Engineer: A phenylalanine on one of the target's helices meets three alanines of our 65-residue minibinder. The target is a DinB-like domain-containing protein from Bacteroidota.

Target sequence: MQSEKLIQLLMDHTRDSINQAEKLKNDTIQTLTWRENPASWNILECLEHLNLYGDYYLPEIKDKIKNSKTSSETHFNSGFLGGYFAKSMLPKEKLNKMKTFKDKNPLNSELDKSVIDKFINQQFELLALLEQSKKVSLNRIKIPTSLSRLLRLKLGDTFQFFIHHILRHLNQIDTIKESIKKTVPVHELS

Starting binder: QELSPEIARAAADAAEHDFDGSREEMEAIIRKLERRARRPLPEGDPASDSYPMLAEAFRRVLRRQ

Structure prediction before any mutation:
């Protein structure tokens, strides 16, 4: 895969994510906190989950790029585990319902619209890091995963699974909004 | 979920290459993966479907040693 094409694609996805999140700022708190059932996430919780991933990965990526002595390369070659993670994070045709993990999830806190602003700020930081990554090696820089710092994956794979994870949860948000339309009269959403 | 023998070997080879820890640290991550597989993270955990495969990959690495 050409490194330039990969970075451009990921930047385009990130810009689309910013545009979608900006639109969410226009939704009411009632819409943003609506639940299909007690075990389902609402829109703000989907975003807070993404913010927690960004809180880990963005500083790690920034530090490794800043301290890198590597040069850019024409081609990115996905690692086996990193490529597997990147593919598994892609939005599926239909998202599976999942249990809320009560011990470690954002459902323990009252969330407000500032969650959206934090997400958008993280996406702008991500755009800046993608731009900076044009000058370093996507293959040779390794980022420790949030699962274990002893498991380190290529920068290019890390960008892919991080951004694919964002796209997956933004698709989940779209699904929540479709469920609201089927369940709640429009004037009550105002 | 059972992996084909070819895929399982490739996963074990990659896990051995990408993991930079001791046998004891690898055993700790296997226990973590197995716990998370029984109690998956909130919706959209990117690696939840992969936890059984990763745990098996690391177990195969340990069996080589």
């Amino acid at each position: 895969m050409q490194s330039e094409k990969l970075i451009q694609l990921l930047m385009d996805h990130t810009r689309d994510s910013i545009n979608q999140a900006e639109k969410l700022k226009n939704d009411t708190i009632q819409t943003l906190t609506w639940r299909e059932n007690p075990a389902s996430w609402n829109i703000l919780e989907c975003l807070e989950h993404l913010n927690l991933y960004g809180d880990y990965y963005l500083p790690e990526i920034k530090d490794k790029i800043k301290n890198s002595k590597t040069s850019s390369e024409t081609h990115f070659n996905s690692g086996f585990l990193g490529g597997y993670f990147a593919k598994s994070m892609l939005p599926k045709e239909k998202l599976n319902k999942m249990k809320t993990f009560k011990d470690k999830n954002p459902l323990n806190s009252e969330l407000d619209k500032s969650v959206i602003d934090k997400f958008i700020n993280q996406q702008f930081e991500l755009l800046a890091l993608l731009e900076q990554s044009k000058k370093v090696s996507l293959n040779r820089i390794k980022i420790p995963t949030s699962l274990s710092r002893l498991l380190r994956l290529k920068l290019g794979d890390t960008f892919q699974f991080f951004i694919h994870h964002i796209l997956r949860h933004l698709n989940q948000i779209d699904t929540i909004k479709e469920s609201i339309k089927k369940t709640v009269p429009v004037h009550e959403l105002s | 979920q059972e992996l084909s023998p070819e895929i399982a070997r490739a996963a074990a080879d990659a896990a051995e290459h990408d993991f930079d820890g001791s046998r004891e640290e690898m055993e700790a991550i296997i226990r973590k993966l197995e716990r998370r597989a029984r109690r998956p993270l909130p919706e959209g955990d990117p690696a939840s479907d992969s936890y059984p495969m990763l745990a098996e990959a690391f177990r195969r690495v340990l069996r080589r040693q």

Analyst: Every structure and outcome here is a model's prediction, plausible but never measured. Each trial mutates the parent, meaning the best binder so far, and is judged against it.

Engineer: How does E25→I, in helix 2, look for binding?

Analyst: Poor; predicted binding deteriorates. The glutamate rests against target L150, while the isoleucine variant cannot be placed reliably. A hydrophobic neighbor apparently doesn't guarantee that a hydrophobic replacement fits.

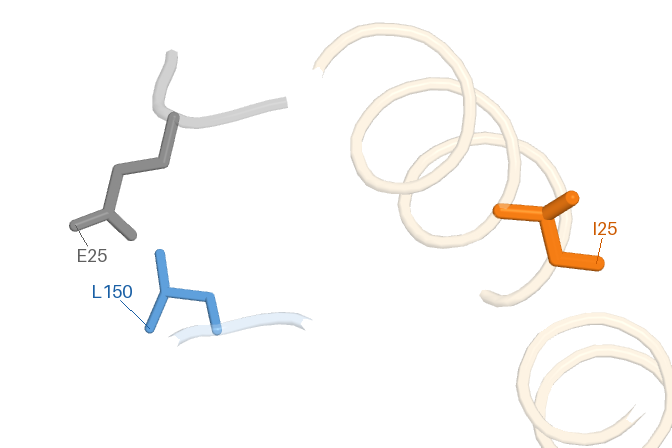
E25→I laid onto the parent's pose, with the old side chain gray, the new one orange and target L150 blue. Only one of the repeated predictions is pictured each time, with dashes for its possible hydrogen bonds; a bond that most other predictions lack is treated as absent in the text.

Engineer: What's the binding verdict on A10→L, in helix 1?

Analyst: Unfavorable: weaker predicted binding. The alanine touches that target phenylalanine, F80, and with leucine the binding arrangement becomes uncertain. There may be little room beyond a methyl group.

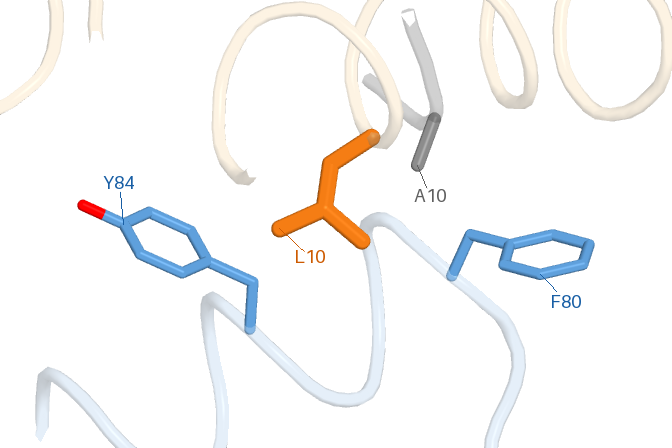
A10→L beside target F80 and Y84.

Engineer: What would you anticipate from I29→G, in helix 2?

Analyst: A decline in modelled binding. Isoleucine lies against the target's L147 and S148 loop, and the glycine variant has no dependable pose. Glycine removes that side chain and may also loosen the helix.

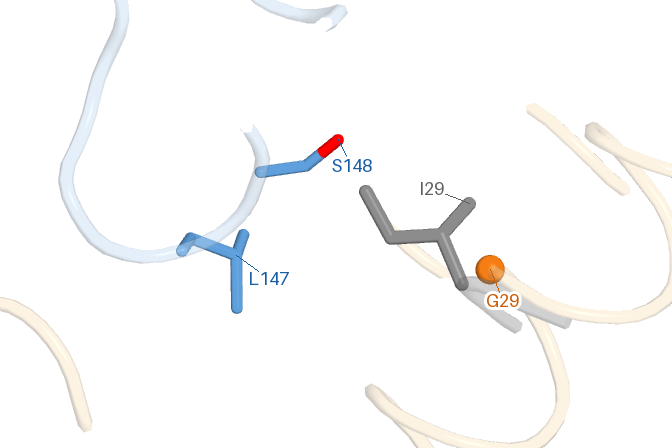
I29→G overlaid on the parent's pose, with target L147 and S148.

Engineer: How does E25→R look?

Analyst: Poor; computed binding weakens. Where glutamate meets target L150, arginine leaves the docking unresolved. Since isoleucine also loses, the negative charge may matter, though the contacts don't show why.

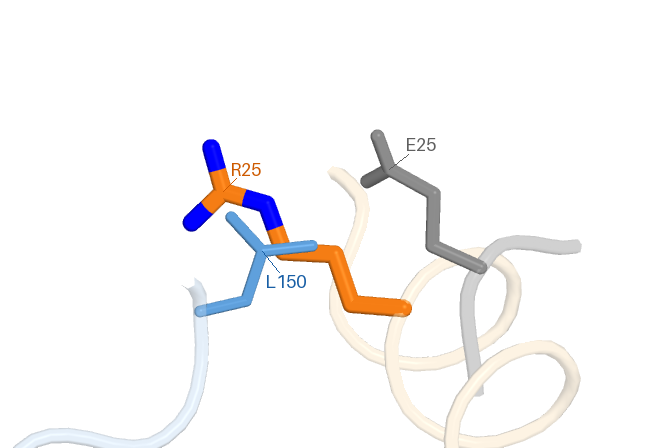
E25→R overlaid on the parent's pose, near target L150.

Engineer: What's the verdict on K32→R, in helix 2?

Analyst: Unfavorable: binding is expected to weaken. Lysine leans on target L147 and hydrogen-bonds to its backbone. Arginine keeps the charge but yields no trustworthy pose, suggesting that shape matters here.

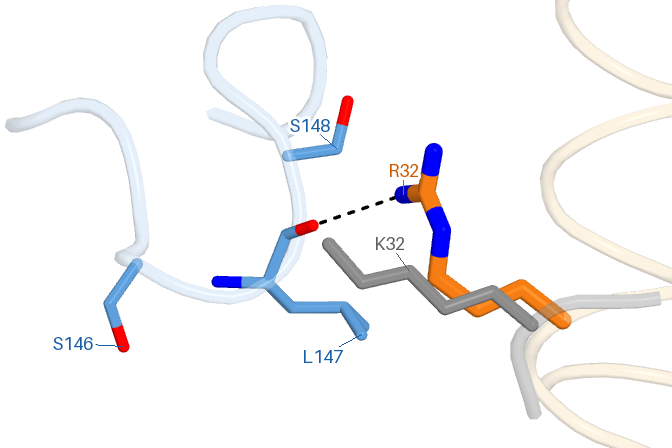
K32→R with target S146, L147 and S148.

Engineer: What would you expect from L41→R, in the loop after helix 2?

Analyst: A predicted decline. Leucine only grazes target M98 and K99, and the variant's placement is uncertain. Repulsion from K99 is possible, but such faint contacts explain little.

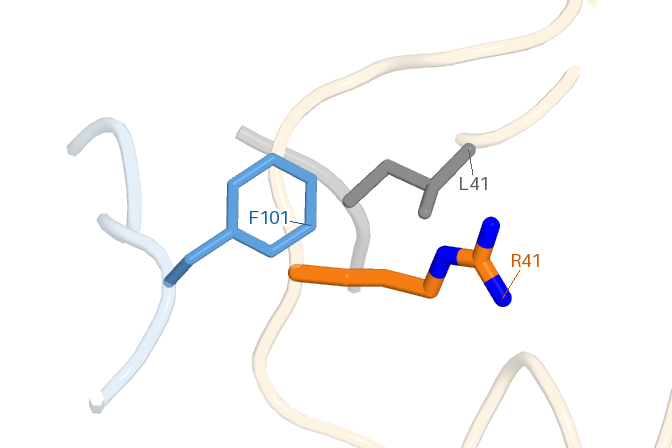
L41→R near target F101.

Engineer: How does A47→Y, in the same loop, look?

Analyst: Promising: predicted binding improves, and this becomes the parent. Alanine meets only target F85. Tyrosine keeps that contact, reaches target L147, and hydrogen-bonds to target Y57 and S146. A ring tipped with a hydroxyl seems to suit this partly polar patch, although binder I29 and K32 lose their packing against L147.

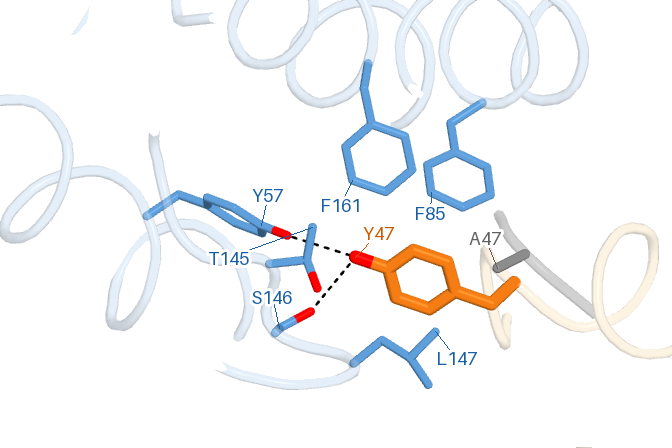
A47→Y among target Y57, F85, S146 and L147.

Engineer: What's the binding verdict on A14→V, in helix 1?

Analyst: Unfavorable: weaker modelled binding. Alanine nestles against target F80 and L81, whereas valine gives no clear arrangement. Its branched side chain may crowd them or strain the helix.

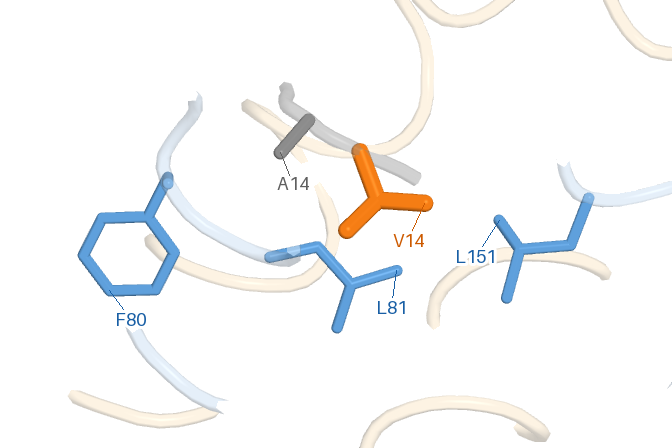
A14→V with target F80, L81 and L151.

Engineer: If you tried I29→F, what would you anticipate?

Analyst: A large predicted improvement, which is carried forward. In this parent, isoleucine merely brushes target S148; phenylalanine presses against both L147 and S148. The binder shifts, and its Y51 also reaches L147. The larger ring plausibly fills space beside this target loop.

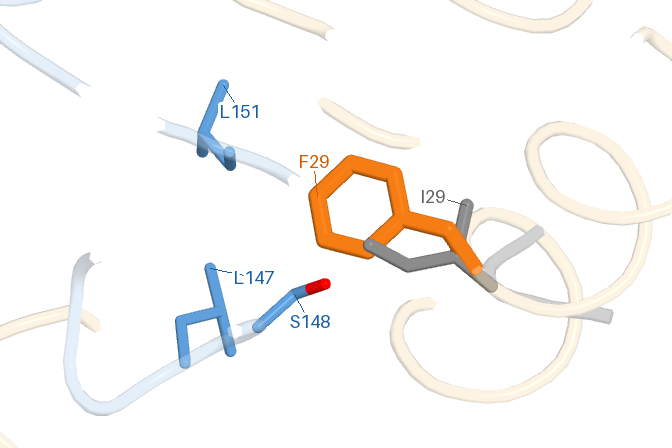
I29→F beside target L147, S148 and L151.

Engineer: How does F29→E look for binding?

Analyst: Very poor; computed binding deteriorates sharply. The ring that covers target L147 and S148 is gone, and no reliable pose emerges. Together with glycine's result, this suggests a need for hydrophobic bulk.

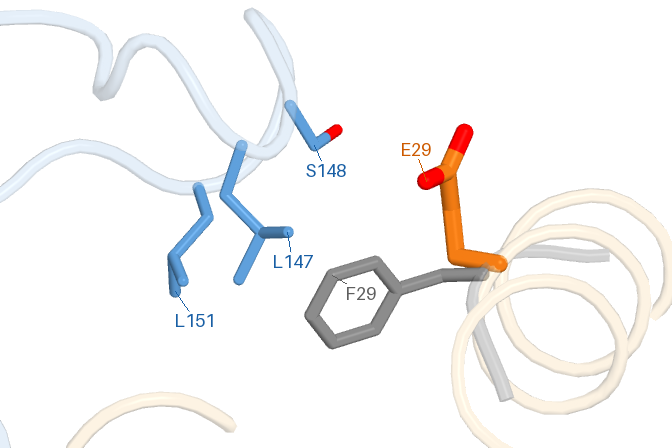
F29→E overlaid on the parent's pose, with target L147, S148 and L151.

Engineer: What's the verdict on R36→F, in helix 2?

Analyst: Indifferent: no real change is predicted, so the parent stays. Arginine has no lasting partner, while phenylalanine reaches target F101. An added aromatic contact need not bring a gain.

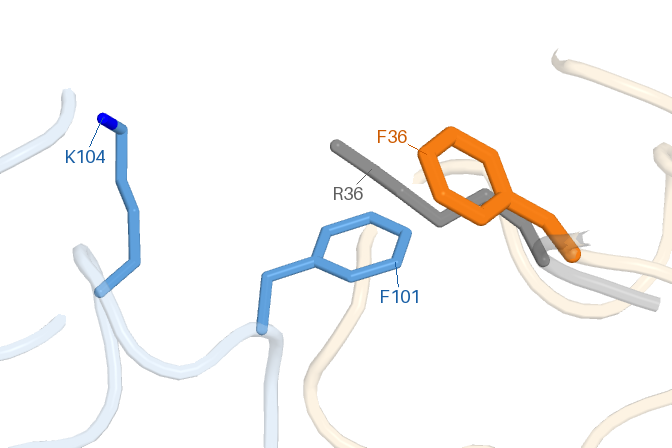
R36→F with target F101 and K104.

Engineer: What would you expect from R39→I, in the following loop?

Analyst: Essentially no change in modelled binding, and it isn't kept. Arginine skims target F101; isoleucine holds no consistent contact. Binder P42 picks up F101, and binder G44 gains a backbone hydrogen bond to target H165, without evident benefit.

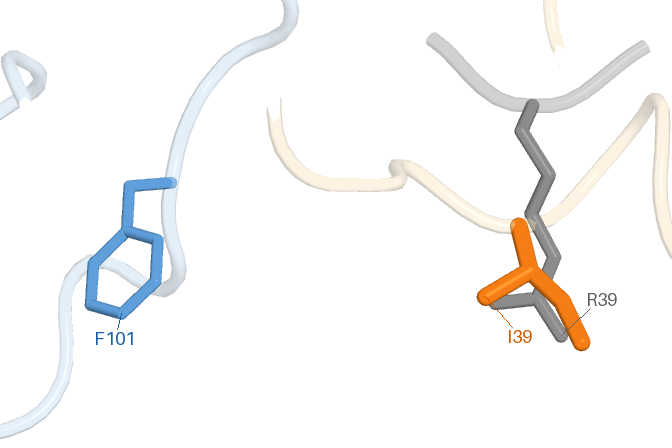
R39→I near target F101.

Engineer: How does D49→Y, in helix 3, look?

Analyst: Unremarkable, with predicted binding about unchanged and the parent retained. A salt bridge to target K92 gives way to packing against that lysine. Binder G44 gains a backbone hydrogen bond to target H169, and binder Y51 meets target F101. Gains and losses may cancel.

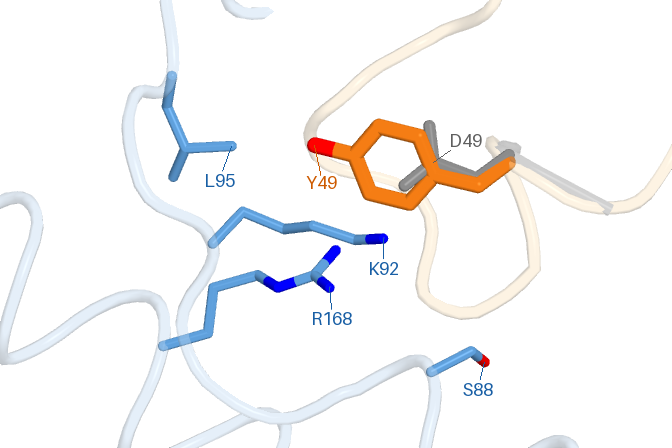
D49→Y with target S88, K92, L95 and R168.

Engineer: What's the binding verdict on Y47→E?

Analyst: Indifferent: no real computed change, so tyrosine stays. In this parent it hydrogen-bonds to target Y57 and contacts F85, M89 and L147. Glutamate instead hydrogen-bonds to target Y53 and lies against Y53 and M89. The pose moves, with binder P46 trading target Y53 for R168. Perhaps either side chain serves because each reaches a hydrogen-bond partner, which alanine's cannot.

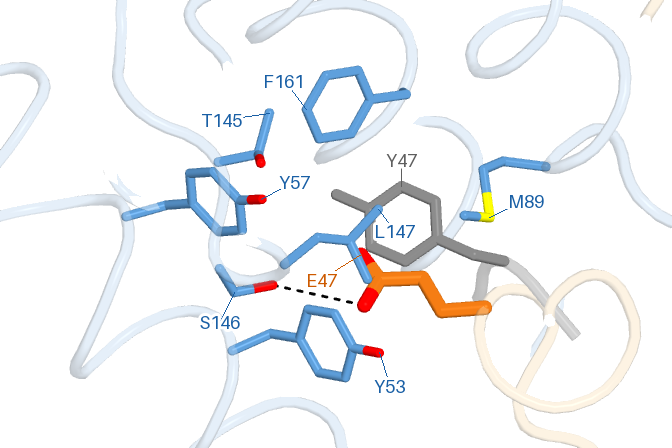
Y47→E among target Y53, Y57, M89 and L147.

Engineer: What would you anticipate from L33→F, in helix 2?

Analyst: A steep decline in predicted binding. Both residues touch target L147, and the variant even adds packing from binder D20 to target R152 and from binder F29 to target L151. The contacts don't explain the loss.

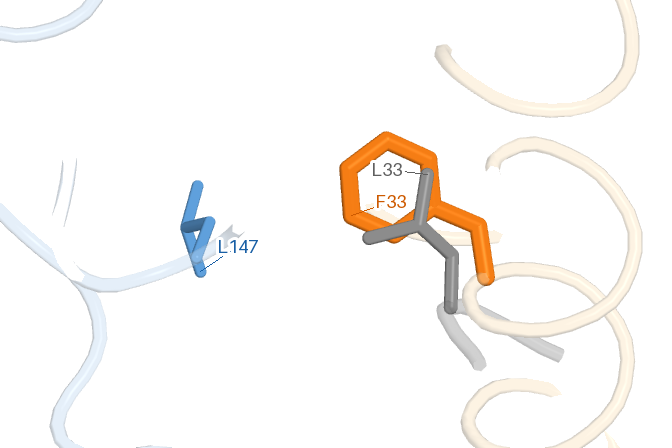
L33→F beside target L147.

Engineer: How does P42→D, in the loop after helix 2, look?

Analyst: Promising: modelled binding improves, and the mutation joins the parent. Proline sits against target K99, while aspartate only brushes target M98, T100 and F101. Binder E43 now meets M98, and binder D20 lies against target R152. Removing proline's constraint may let the loop settle differently, though the new charge could also contribute.

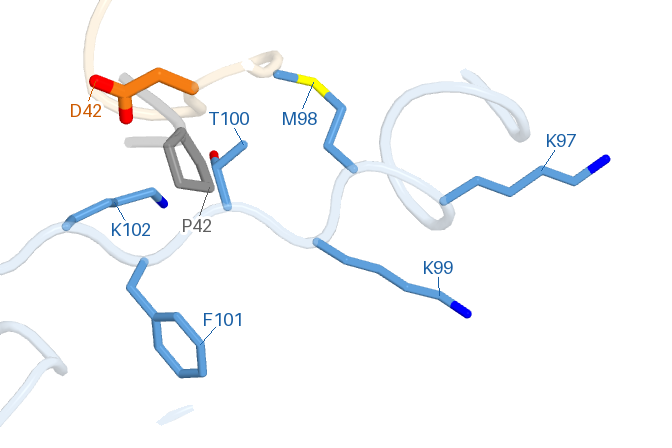
P42→D alongside target M98, K99, T100 and F101.

Engineer: What's the verdict on E56→N, in helix 3?

Analyst: Indifferent: no real change is expected, and the parent stands. Neither residue engages the target steadily, which probably explains the tolerance.

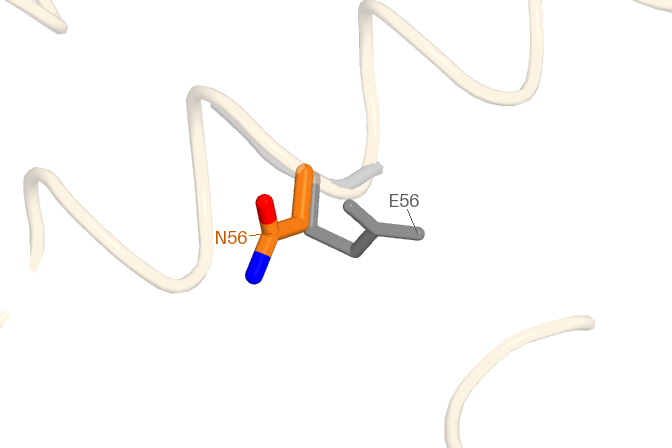
E56→N, with no target residue close enough to draw.

Engineer: If you tried A10→F, what would you anticipate?

Analyst: A decline in computed binding. Phenylalanine contacts target F80, as alanine does. With leucine also losing here, a small residue probably lets helix 1 sit closer.

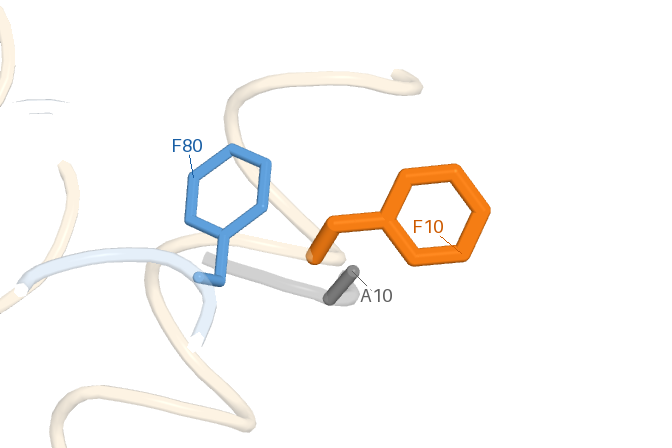
A10→F beside target F80.

Engineer: Which design ranks highest overall?

Analyst: The one carrying A47→Y, I29→F and P42→D. It has a confidently modelled interface and is predicted to bind far better than the start.

Its sequence: QELSPEIARAAADAAEHDFDGSREEMEAFIRKLERRARRPLDEGDPYSDSYPMLAEAFRRVLRRQ

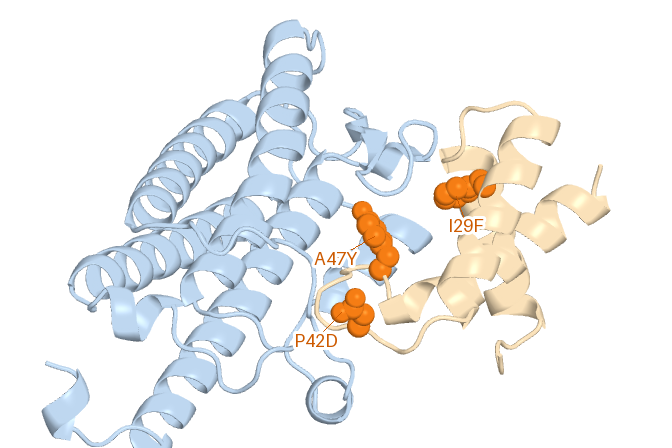
The whole final complex, with the target pale blue, the binder pale orange and the side chains changed from the start as orange spheres.

Engineer: What does this target want from a binder?

Analyst: The predictions favor covering the target's L147 and S148 loop, above all with a large hydrophobic residue at binder position 29, supported by Y47, Y51 and the hydrogen bond from K32. Position 47 seems to want reach and hydrogen bonding, with tyrosine and glutamate faring alike. At 42, aspartate beats proline.

They also favor small residues at binder positions 10 and 14, against target F80, and glutamate at 25, beside target L150. Other modelled contacts go untested by mutation: binder D18 and D20 pair backbones with target R152 and L150, and D20 forms a salt bridge with R152. Binder P46 sits among target Y53, M89 and F161, while binder S50, M53 and L54 cover target L81, Y84 and F85.

In the binder, the predictions argue against glycine or glutamate at 29, phenylalanine at 33, larger residues at 10 or 14, isoleucine at 25, and arginine at 25, 32 or 41. The mutations at 36, 39, 49 and 56 are tolerated but offer no predicted gain.